# Nanobody replacements against a bacterial DUF4258 domain-containing protein

Target, a bacterial DUF4258 domain-containing protein: MAEEKLYELSEHARESRRKRPVIRMEWIEEVLKQPQLVEGDSVDAELEHRLGRIQEYDGRALRVIVKKDTTPLRIITFYFDRKMRRRL

Starting nanobody, numbered sequentially along the chain: DVQLVESGGGLVQPGGSLRLSCAASGFTFSDYSMSWFRQAPGKEREFIGAILDDGSYTYYADSEKGRFTISRDNSKNTLYLQMNSLRPEDTAVYYCAALEGWPGSNQEYYDYWGQGTLVTVSS

A model of the two together, with the target as the first chain:
């Protein structure tokens, strides 16, 4: 029985991986599973932001943006959010 | 030195169209998400919409869906705002802004701002 994927990358998220190769998929997965903060998007009600600190990378705050109510969960993009590092 | 310079503003009649441009210099334009904001007299600056660094995603404030189109040309370091079906309440100074990351309606996220171009919609 094949394991169902819990998430999928959008076209933009695939490009984000190439632009930010330092960000590992296991960090993205951890933030998706156990976010420290979940926020709605300020503009698009279909989007959700999940944030968490990445201890093995200087405790930086990783922001992962997903489309709500998708199966598998659709990842739109991700990046380290400098403005949120101290707030987590 | 970073510069964002808006142009294309002016006087237009209700129902008309206008295209604004924002010319960028002094940074790697293709690494930045871009947004348009506007500020009407006596009002706070409000978010119009945004486009990701590679142009692959655009989104708009609900009030502007269907009338305004944001585009960018990374080869020319230029951001555009096409405005159709203009109304007197669209009268404002229009600003472009840039940030690294996901754009949104919060002005504090933006690293660079233009000086604005005035759009007046009046009969």
């Amino acid at each position: 029985m094949a394991e169902e994927k819990l998430y999928e990358l959008s076209e933009h998220a695939r490009e984000s991986r190439r632009k930010r190769p330092v960000i590992r998929m296991e960090w993205i997965e951890e933030v998706l599973k156990q976010p420290q903060l979940v926020e709605g998007d300020s503009v698009d009600a279909e989007l959700e932001h999940r944030l968490g600190r990445i201890q093995e990378y200087d405790g930086r705050a990783l922001r992962v943006i997903v489309k709500k109510d998708t199966t598998p969960l659709r990842i739109i993009t991700f990046y380290f959010d400098r403005k949120m590092r101290r707030r987590l | 030195d970073v510069q964002l310079v808006e142009s294309g503003g002016g006087l237009v009649q209700p129902g008309g169209s206008l295209r604004l441009s924002c010319a960028a210099s002094g940074f790697t334009f293709s690494d930045y998400s871009m947004s348009w904001f506007r500020q009407a007299p006596g009002k706070e600056r409000e978010f119009i919409g945004a486009i990701l660094d590679d142009g692959s995603y655009t989104y708009y404030a609900d009030s502007e869906k269907g009338r305004f189109t944001i585009s960018r040309d990374n080869s020319k370091n230029t951001l555009y705002l096409q405005m159709n079906s203009l109304r007197p309440e669209d009268t404002a100074v229009y600003y472009c802004a840039a940030l690294e990351g996901w754009p949104g309606s919060n002005q504090e996220y933006y690293d660079y701002w233009g000086q604005g171009t005035l759009v007046t919609v009046s009969s």

Every structure and binding outcome below came from prediction, and nothing was measured experimentally.

## Tyr109Asp

The first mutant carried Tyr109Asp in CDR3, where the tyrosine lay against target Lys83 and shared a backbone hydrogen bond with it. Predicted binding was essentially unchanged, and the starting design remained the running best. Aspartate kept the backbone bond but lost the packing, suggesting that the ring contributed little.

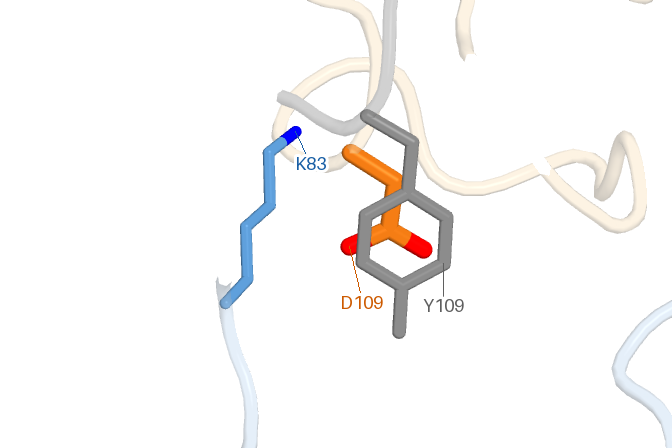
Tyr109Asp beside target Lys83, with the old side chain in gray, the new one in orange and the target in blue. Each close-up shows one of several predicted models, with close polar atoms joined by dashes; a bond that most other predictions lack is treated as absent in the text.

## Asp54Arg and Tyr57Met

Asp54Arg and Tyr57Met were made together in CDR2. Asp54 had hydrogen-bonded to target His12, while Tyr57 had bonded to target Asp44 and rested on Leu47. This mutant was predicted to bind better and became the running best. Arg54 only grazed target Glu15, Met57 found no consistent partner, and binder Tyr59 gained a hydrogen bond to target Asp41. Removing a negative charge near Glu15 may have helped, though neither replacement was tested alone.

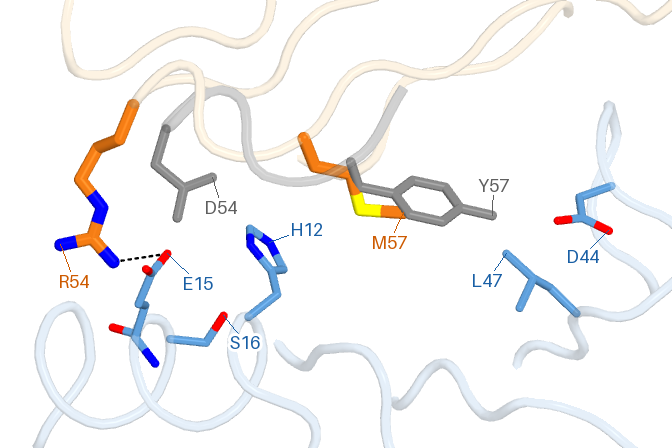
Asp54Arg and Tyr57Met with target His12, Glu15, Ser16, Asp44 and Leu47.

## Arg54Ser and Tyr109Asp

Arg54Ser shortened the CDR2 residue that brushed target Glu15, and Tyr109Asp altered the CDR3 residue backbone-bonded to target Lys83. By the model, the pair made binding more likely, and both were carried forward. Ser54 lightly touched target His12 and Glu15, Asp109 kept the backbone bond, and binder Tyr59 lost its bond to target Asp41. Tyr109Asp had been neutral alone, which pointed tentatively to the serine, but the contacts did not explain the gain.

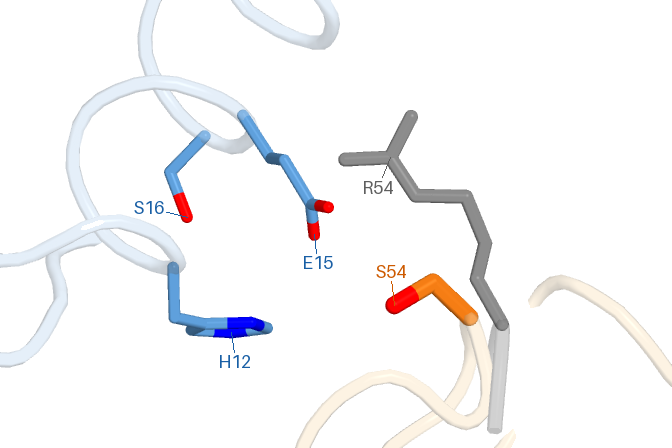
Arg54Ser near target His12, Glu15 and Ser16.

## Asp109Glu

Asp109Glu lengthened the acidic CDR3 side chain at the backbone hydrogen bond to target Lys83. It was expected neither to help nor to hurt, so Asp109 stayed. Glutamate preserved the same bond, consistent with a contact that depended little on the side chain.

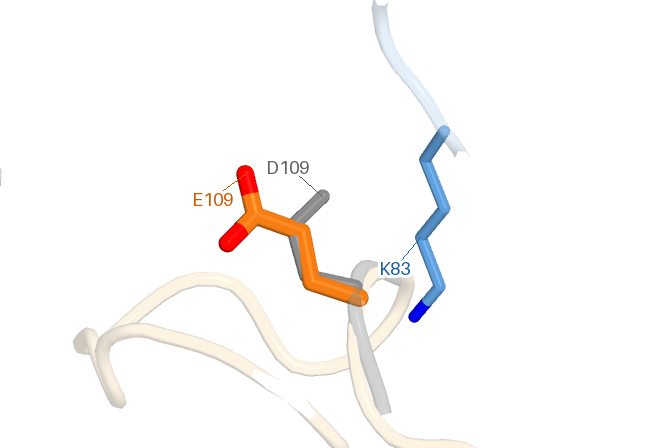
Asp109Glu next to target Lys83.

## Gly101Met and Trp102Arg

Gly101Met and Trp102Arg changed adjacent CDR3 residues. Gly101 had only skimmed target Tyr79. Trp102 had nestled among target Leu47, His49, Ile65, Ile76, Thr77 and Tyr79, with a hydrogen bond to Asp41 and a backbone bond to Tyr79.

The mutant was predicted to bind far worse and was dropped. The model could not place it reliably on the target, so no new contacts could be assigned. Putting a charged arginine into a largely hydrophobic pocket suited to an indole ring was the likely cause, although added bulk at position 101 may have contributed.

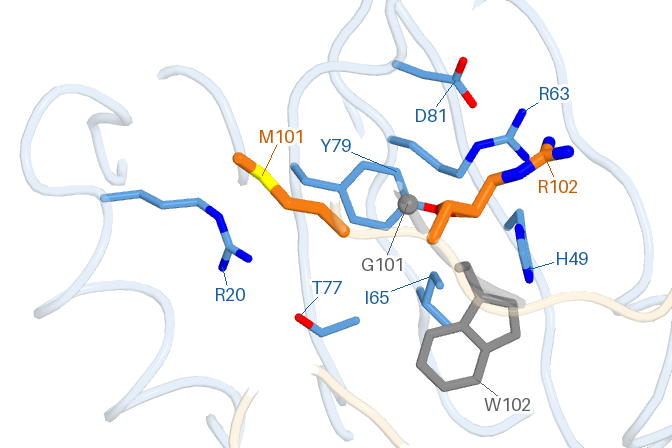
Gly101Met and Trp102Arg with target residues including His49, Ile65, Thr77 and Tyr79.

## Met57Tyr

Met57Tyr restored the original CDR2 tyrosine in place of a methionine that, in the running best, lay against target Ile76. Binding became far more likely, by the model, and the replacement was kept.

Tyr57 also rested on Ile76, and the differences appeared around it. Binder Leu52 reached target Thr77, and binder Ser54 hydrogen-bonded to target His12 and met Glu15, while binder Ser56 and Ser105 gave up hydrogen bonds. A side chain less flexible than methionine may have settled the loop. In hindsight, the earlier gain alongside Tyr57Met probably came from position 54.

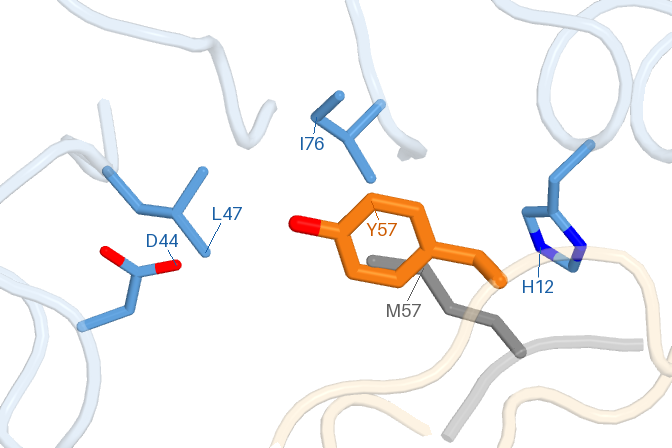
Met57Tyr with target His12, Asp44, Leu47 and Ile76.

## Tyr57Leu

Tyr57Leu exchanged the CDR2 ring on target Ile76 for a branched aliphatic group. The mutant was predicted to bind about as well, and the running best retained tyrosine. Leu57 leaned on target His12 instead. The recent contacts of binder Leu52 and Ser54 disappeared, but binder Ser56 bonded to target Glu15 and binder Ser105 to target Ser42. These changes may have balanced out, and an aromatic ring did not appear essential here.

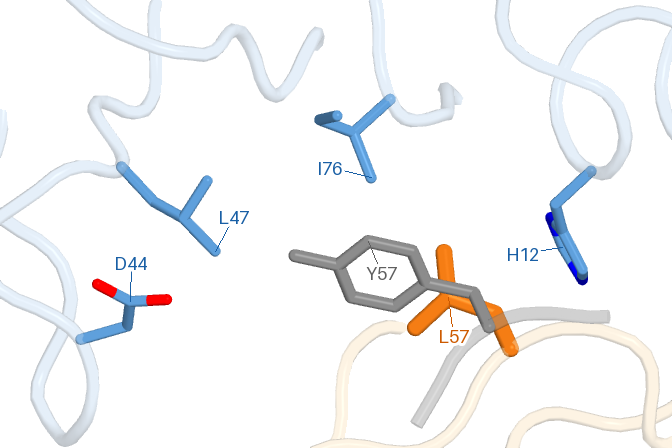
Tyr57Leu among target His12, Asp44, Leu47 and Ile76.

## Asp31Ser and Asp109Tyr

Asp31Ser in CDR1 and Asp109Tyr in CDR3 replaced acids that formed salt bridges with target Lys19 and Lys83, respectively. Together they were expected to hurt, and neither was adopted. Ser31 scarcely reached Lys19, and Tyr109 held only the backbone bond to Lys83. Since tyrosine and aspartate had earlier been interchangeable at position 109, the lost Lys19 bridge was the likelier cause, though it was not isolated.

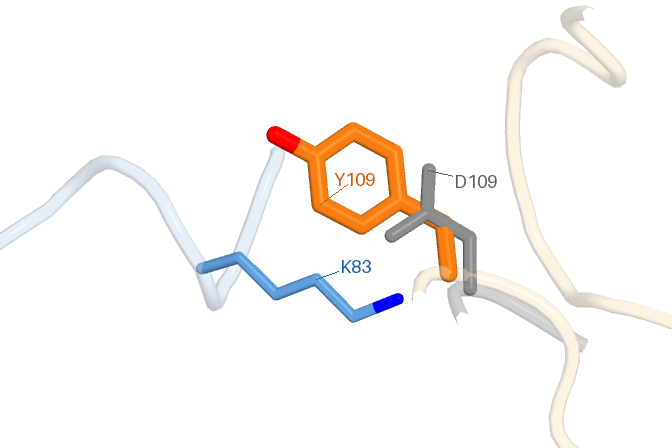
Asp109Tyr beside target Lys83.

## Ser54Asp and Ser56Asp

Ser54Asp and Ser56Asp placed acids in CDR2. Ser54 had hydrogen-bonded to target His12 and touched Glu15, while Ser56 had contacted target Glu11 and bonded to the His12 backbone. The model made this mutant far less likely to bind, leaving the running best unchanged. Asp54 still bonded to His12, but Asp56 hardly touched it, and binder Leu52 lost contact with target Thr77. Repulsion between the new carboxylates and the glutamates of this target helix was a plausible explanation.

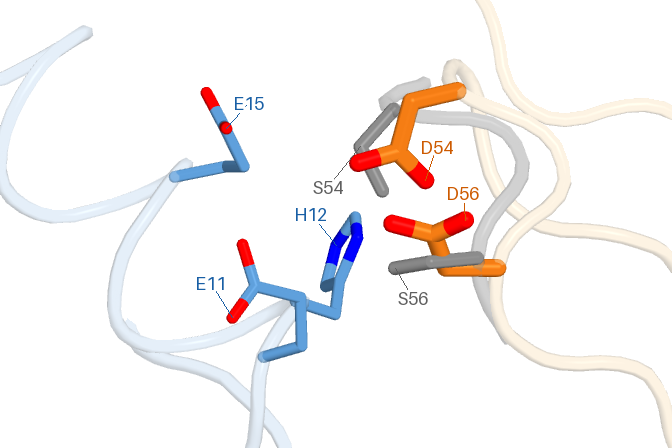
Ser54Asp and Ser56Asp facing target Glu11, His12 and Glu15.

## Leu52Tyr and Tyr59Leu

Leu52Tyr enlarged the CDR2 residue lying against target His12 and Thr77, and Tyr59Leu replaced the ring on target Val43. Predicted binding was far worse, so both were discarded. Tyr52 touched and hydrogen-bonded to Thr77 but left His12, while Leu59 still met Val43. Contacts shifted along the loop, with binder Ser54 losing its His12 bond and binder Ser56 gaining one. The larger residue at 52 may have disturbed the fit of CDR2, but a cost from Tyr59Leu could not be excluded.

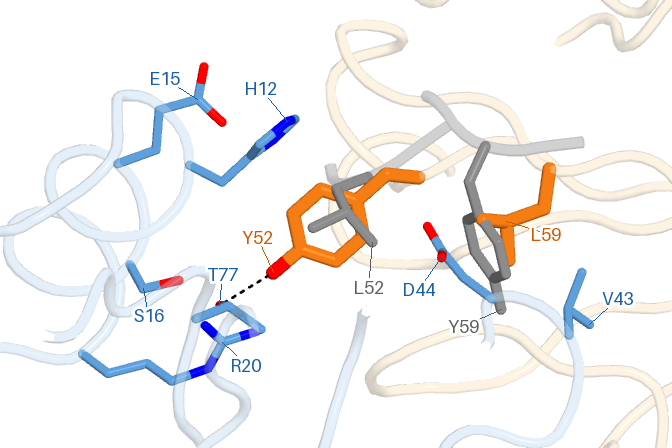
Leu52Tyr and Tyr59Leu with target residues including His12, Val43 and Thr77.

## Asp53Thr

Asp53Thr removed a CDR2 charge that formed salt bridges with target Lys19 and Arg20. The mutant was about as likely to bind, by the model, and Asp53 was retained. Thr53 made only a glancing contact with target His12. The bridges apparently added little net benefit, perhaps because pairing charges also costs them favorable interactions with water.

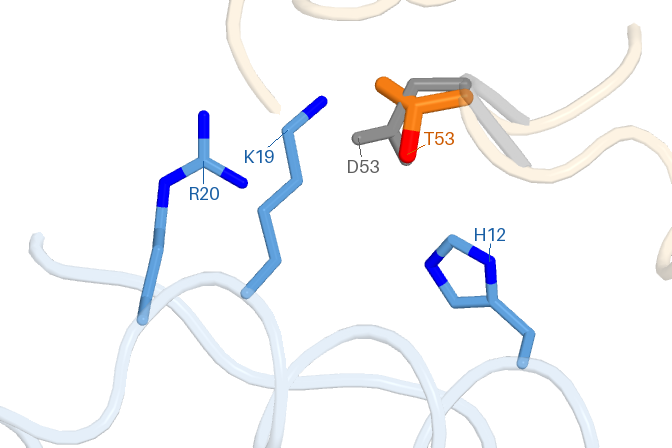
Asp53Thr near target His12, Lys19 and Arg20.

## Gly101Ile

Gly101Ile added a branched side chain in CDR3, where glycine had just brushed target Tyr79. This mutant was predicted to bind worse and was set aside. Ile101 did press against Tyr79, but binder Trp102 lost its packing against target Asp41, and binder Asp53 lost its bridge to target Arg20. Glycine's small size or backbone freedom may have helped seat the neighboring tryptophan.

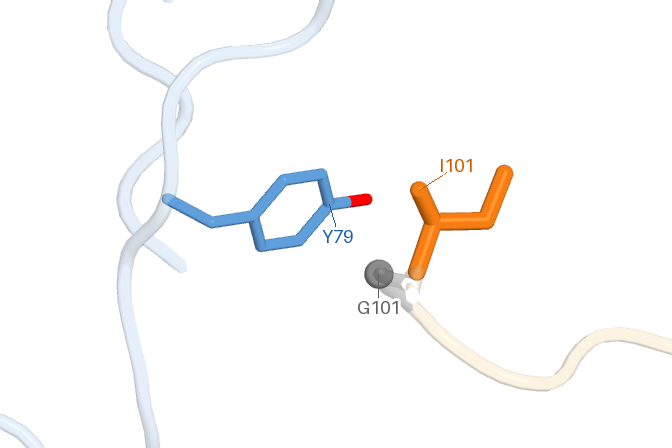
Gly101Ile beside target Tyr79.

## Ser56Leu

Ser56Leu replaced the CDR2 serine that touched target Glu11 and hydrogen-bonded to the backbone of target His12. It was expected to help, and the mutant became the running best. Leu56 lay against both Glu11 and His12, while binder Ser54 lost contact with target Glu15. Covering the helix surface with an uncharged, nonpolar group probably outweighed the lost hydrogen bond.

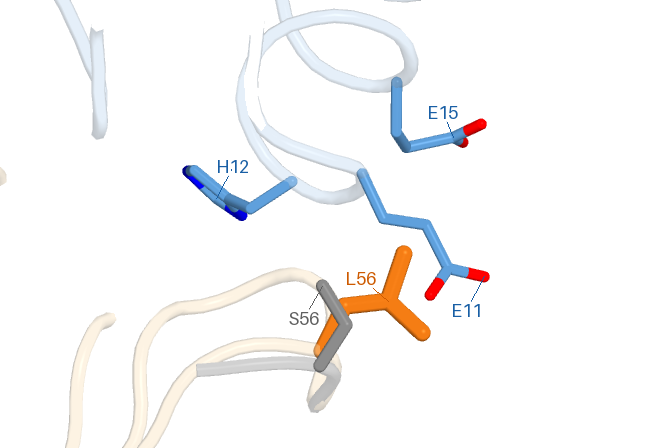
Ser56Leu with target Glu11, His12 and Glu15.

## Leu52Ser and Asp109Phe

Leu52Ser shrank the CDR2 residue touching target His12 and Thr77, and Asp109Phe put a ring at the CDR3 backbone contact with target Lys83. The combination was predicted to bind far worse and was not kept.

Ser52 touched and hydrogen-bonded to His12 but no longer reached Thr77, while Phe109 kept the backbone bond. Binder Tyr57 traded target Ile76 for Asp44, binder Ser105 lost its bond to target Ser42, and binder Glu100 gained a salt bridge to target Arg82. Given the earlier tolerance at 109, loss of leucine's packing was the more probable cause, though unproven.

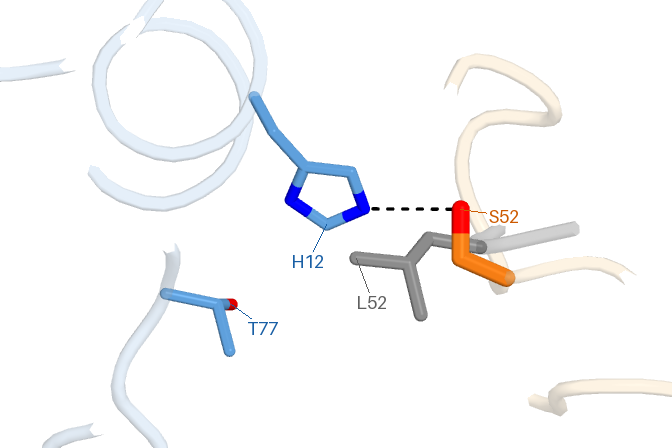
Leu52Ser with target His12 and Thr77.

## Asp53Glu

Asp53Glu extended the CDR2 acid that bridged to target Lys19 and Arg20. Predicted binding hardly moved, and the running best stood. Glu53 kept the Arg20 bridge, lost the one to Lys19 and rested against target His12. As with threonine, the result suggested that exact charge pairing mattered little here.

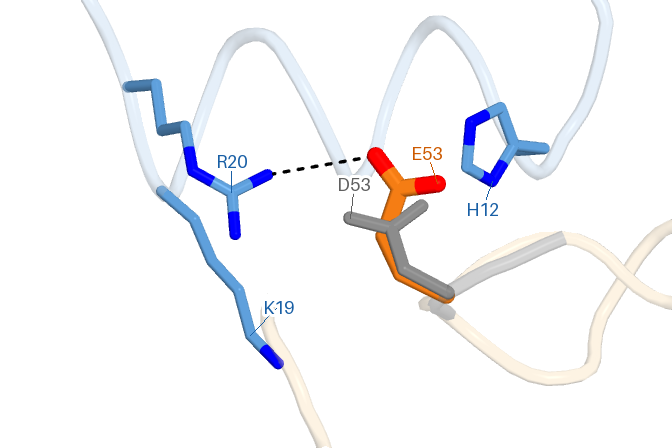
Asp53Glu alongside target His12, Lys19 and Arg20.

## Ser30Asp and Ser54Arg

Ser30Asp changed a CDR1 residue backbone-bonded to target Lys19, and Ser54Arg replaced the CDR2 serine that touched and hydrogen-bonded to target His12. By the model, this mutant was less likely to bind, and it was rejected. Asp30 kept the backbone bond. Arg54 stretched across target His12, Glu15 and Lys19, losing the hydrogen bond and bringing its positive charge close to the lysine. That repulsion would fit the earlier gain when Arg54 was removed, although both comparisons involved a second replacement.

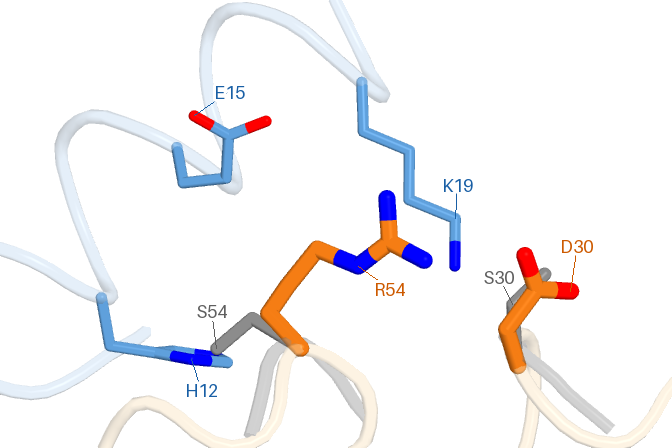
Ser30Asp and Ser54Arg with target His12, Glu15 and Lys19.

## Asp54Ser, Ser56Leu and Tyr109Asp together

The best design overall differed from the start by Asp54Ser, Ser56Leu and Tyr109Asp. It was predicted to bind far better than the starting nanobody, with a confidently modelled interface.

Final sequence: DVQLVESGGGLVQPGGSLRLSCAASGFTFSDYSMSWFRQAPGKEREFIGAILDSGLYTYYADSEKGRFTISRDNSKNTLYLQMNSLRPEDTAVYYCAALEGWPGSNQEDYDYWGQGTLVTVSS

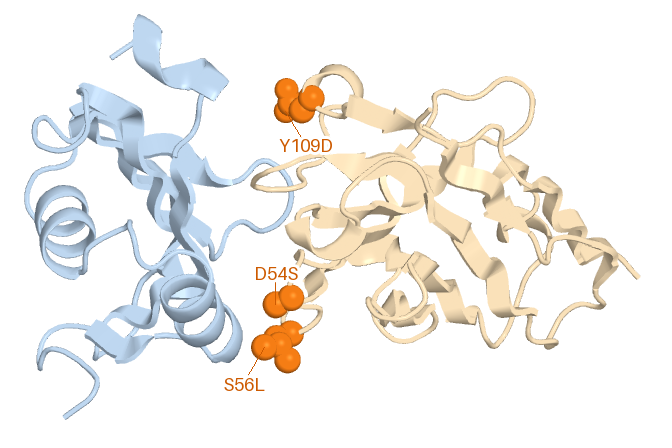
The whole final complex, with the target in pale blue, the binder in pale orange and the side chains that differ from the start as orange spheres.

## What the predictions favored

In CDR3, the predictions favored Trp102 in the largely hydrophobic target pocket around Leu47, Ile65, Ile76 and Tyr79, with glycine beside it at 101. In CDR2, they favored uncharged residues along the target helix bearing Glu11, His12 and Glu15: a medium-sized hydrophobe at 52, a small hydrogen-bonding residue at 54 and leucine at 56. Tyrosine or leucine suited position 57. Binder Phe47 and Tyr59 covered target Val43, and an acid at 31 facing target Lys19 appeared worth keeping. Binder positions 53 and 109 tolerated several side chains.

The predictions argued against isoleucine at 101 and methionine at 57. Less directly, because the evidence came from paired replacements, they also disfavored arginine at 102, acids at 54 and 56, arginine in place of Ser54, and a much larger or smaller residue at 52.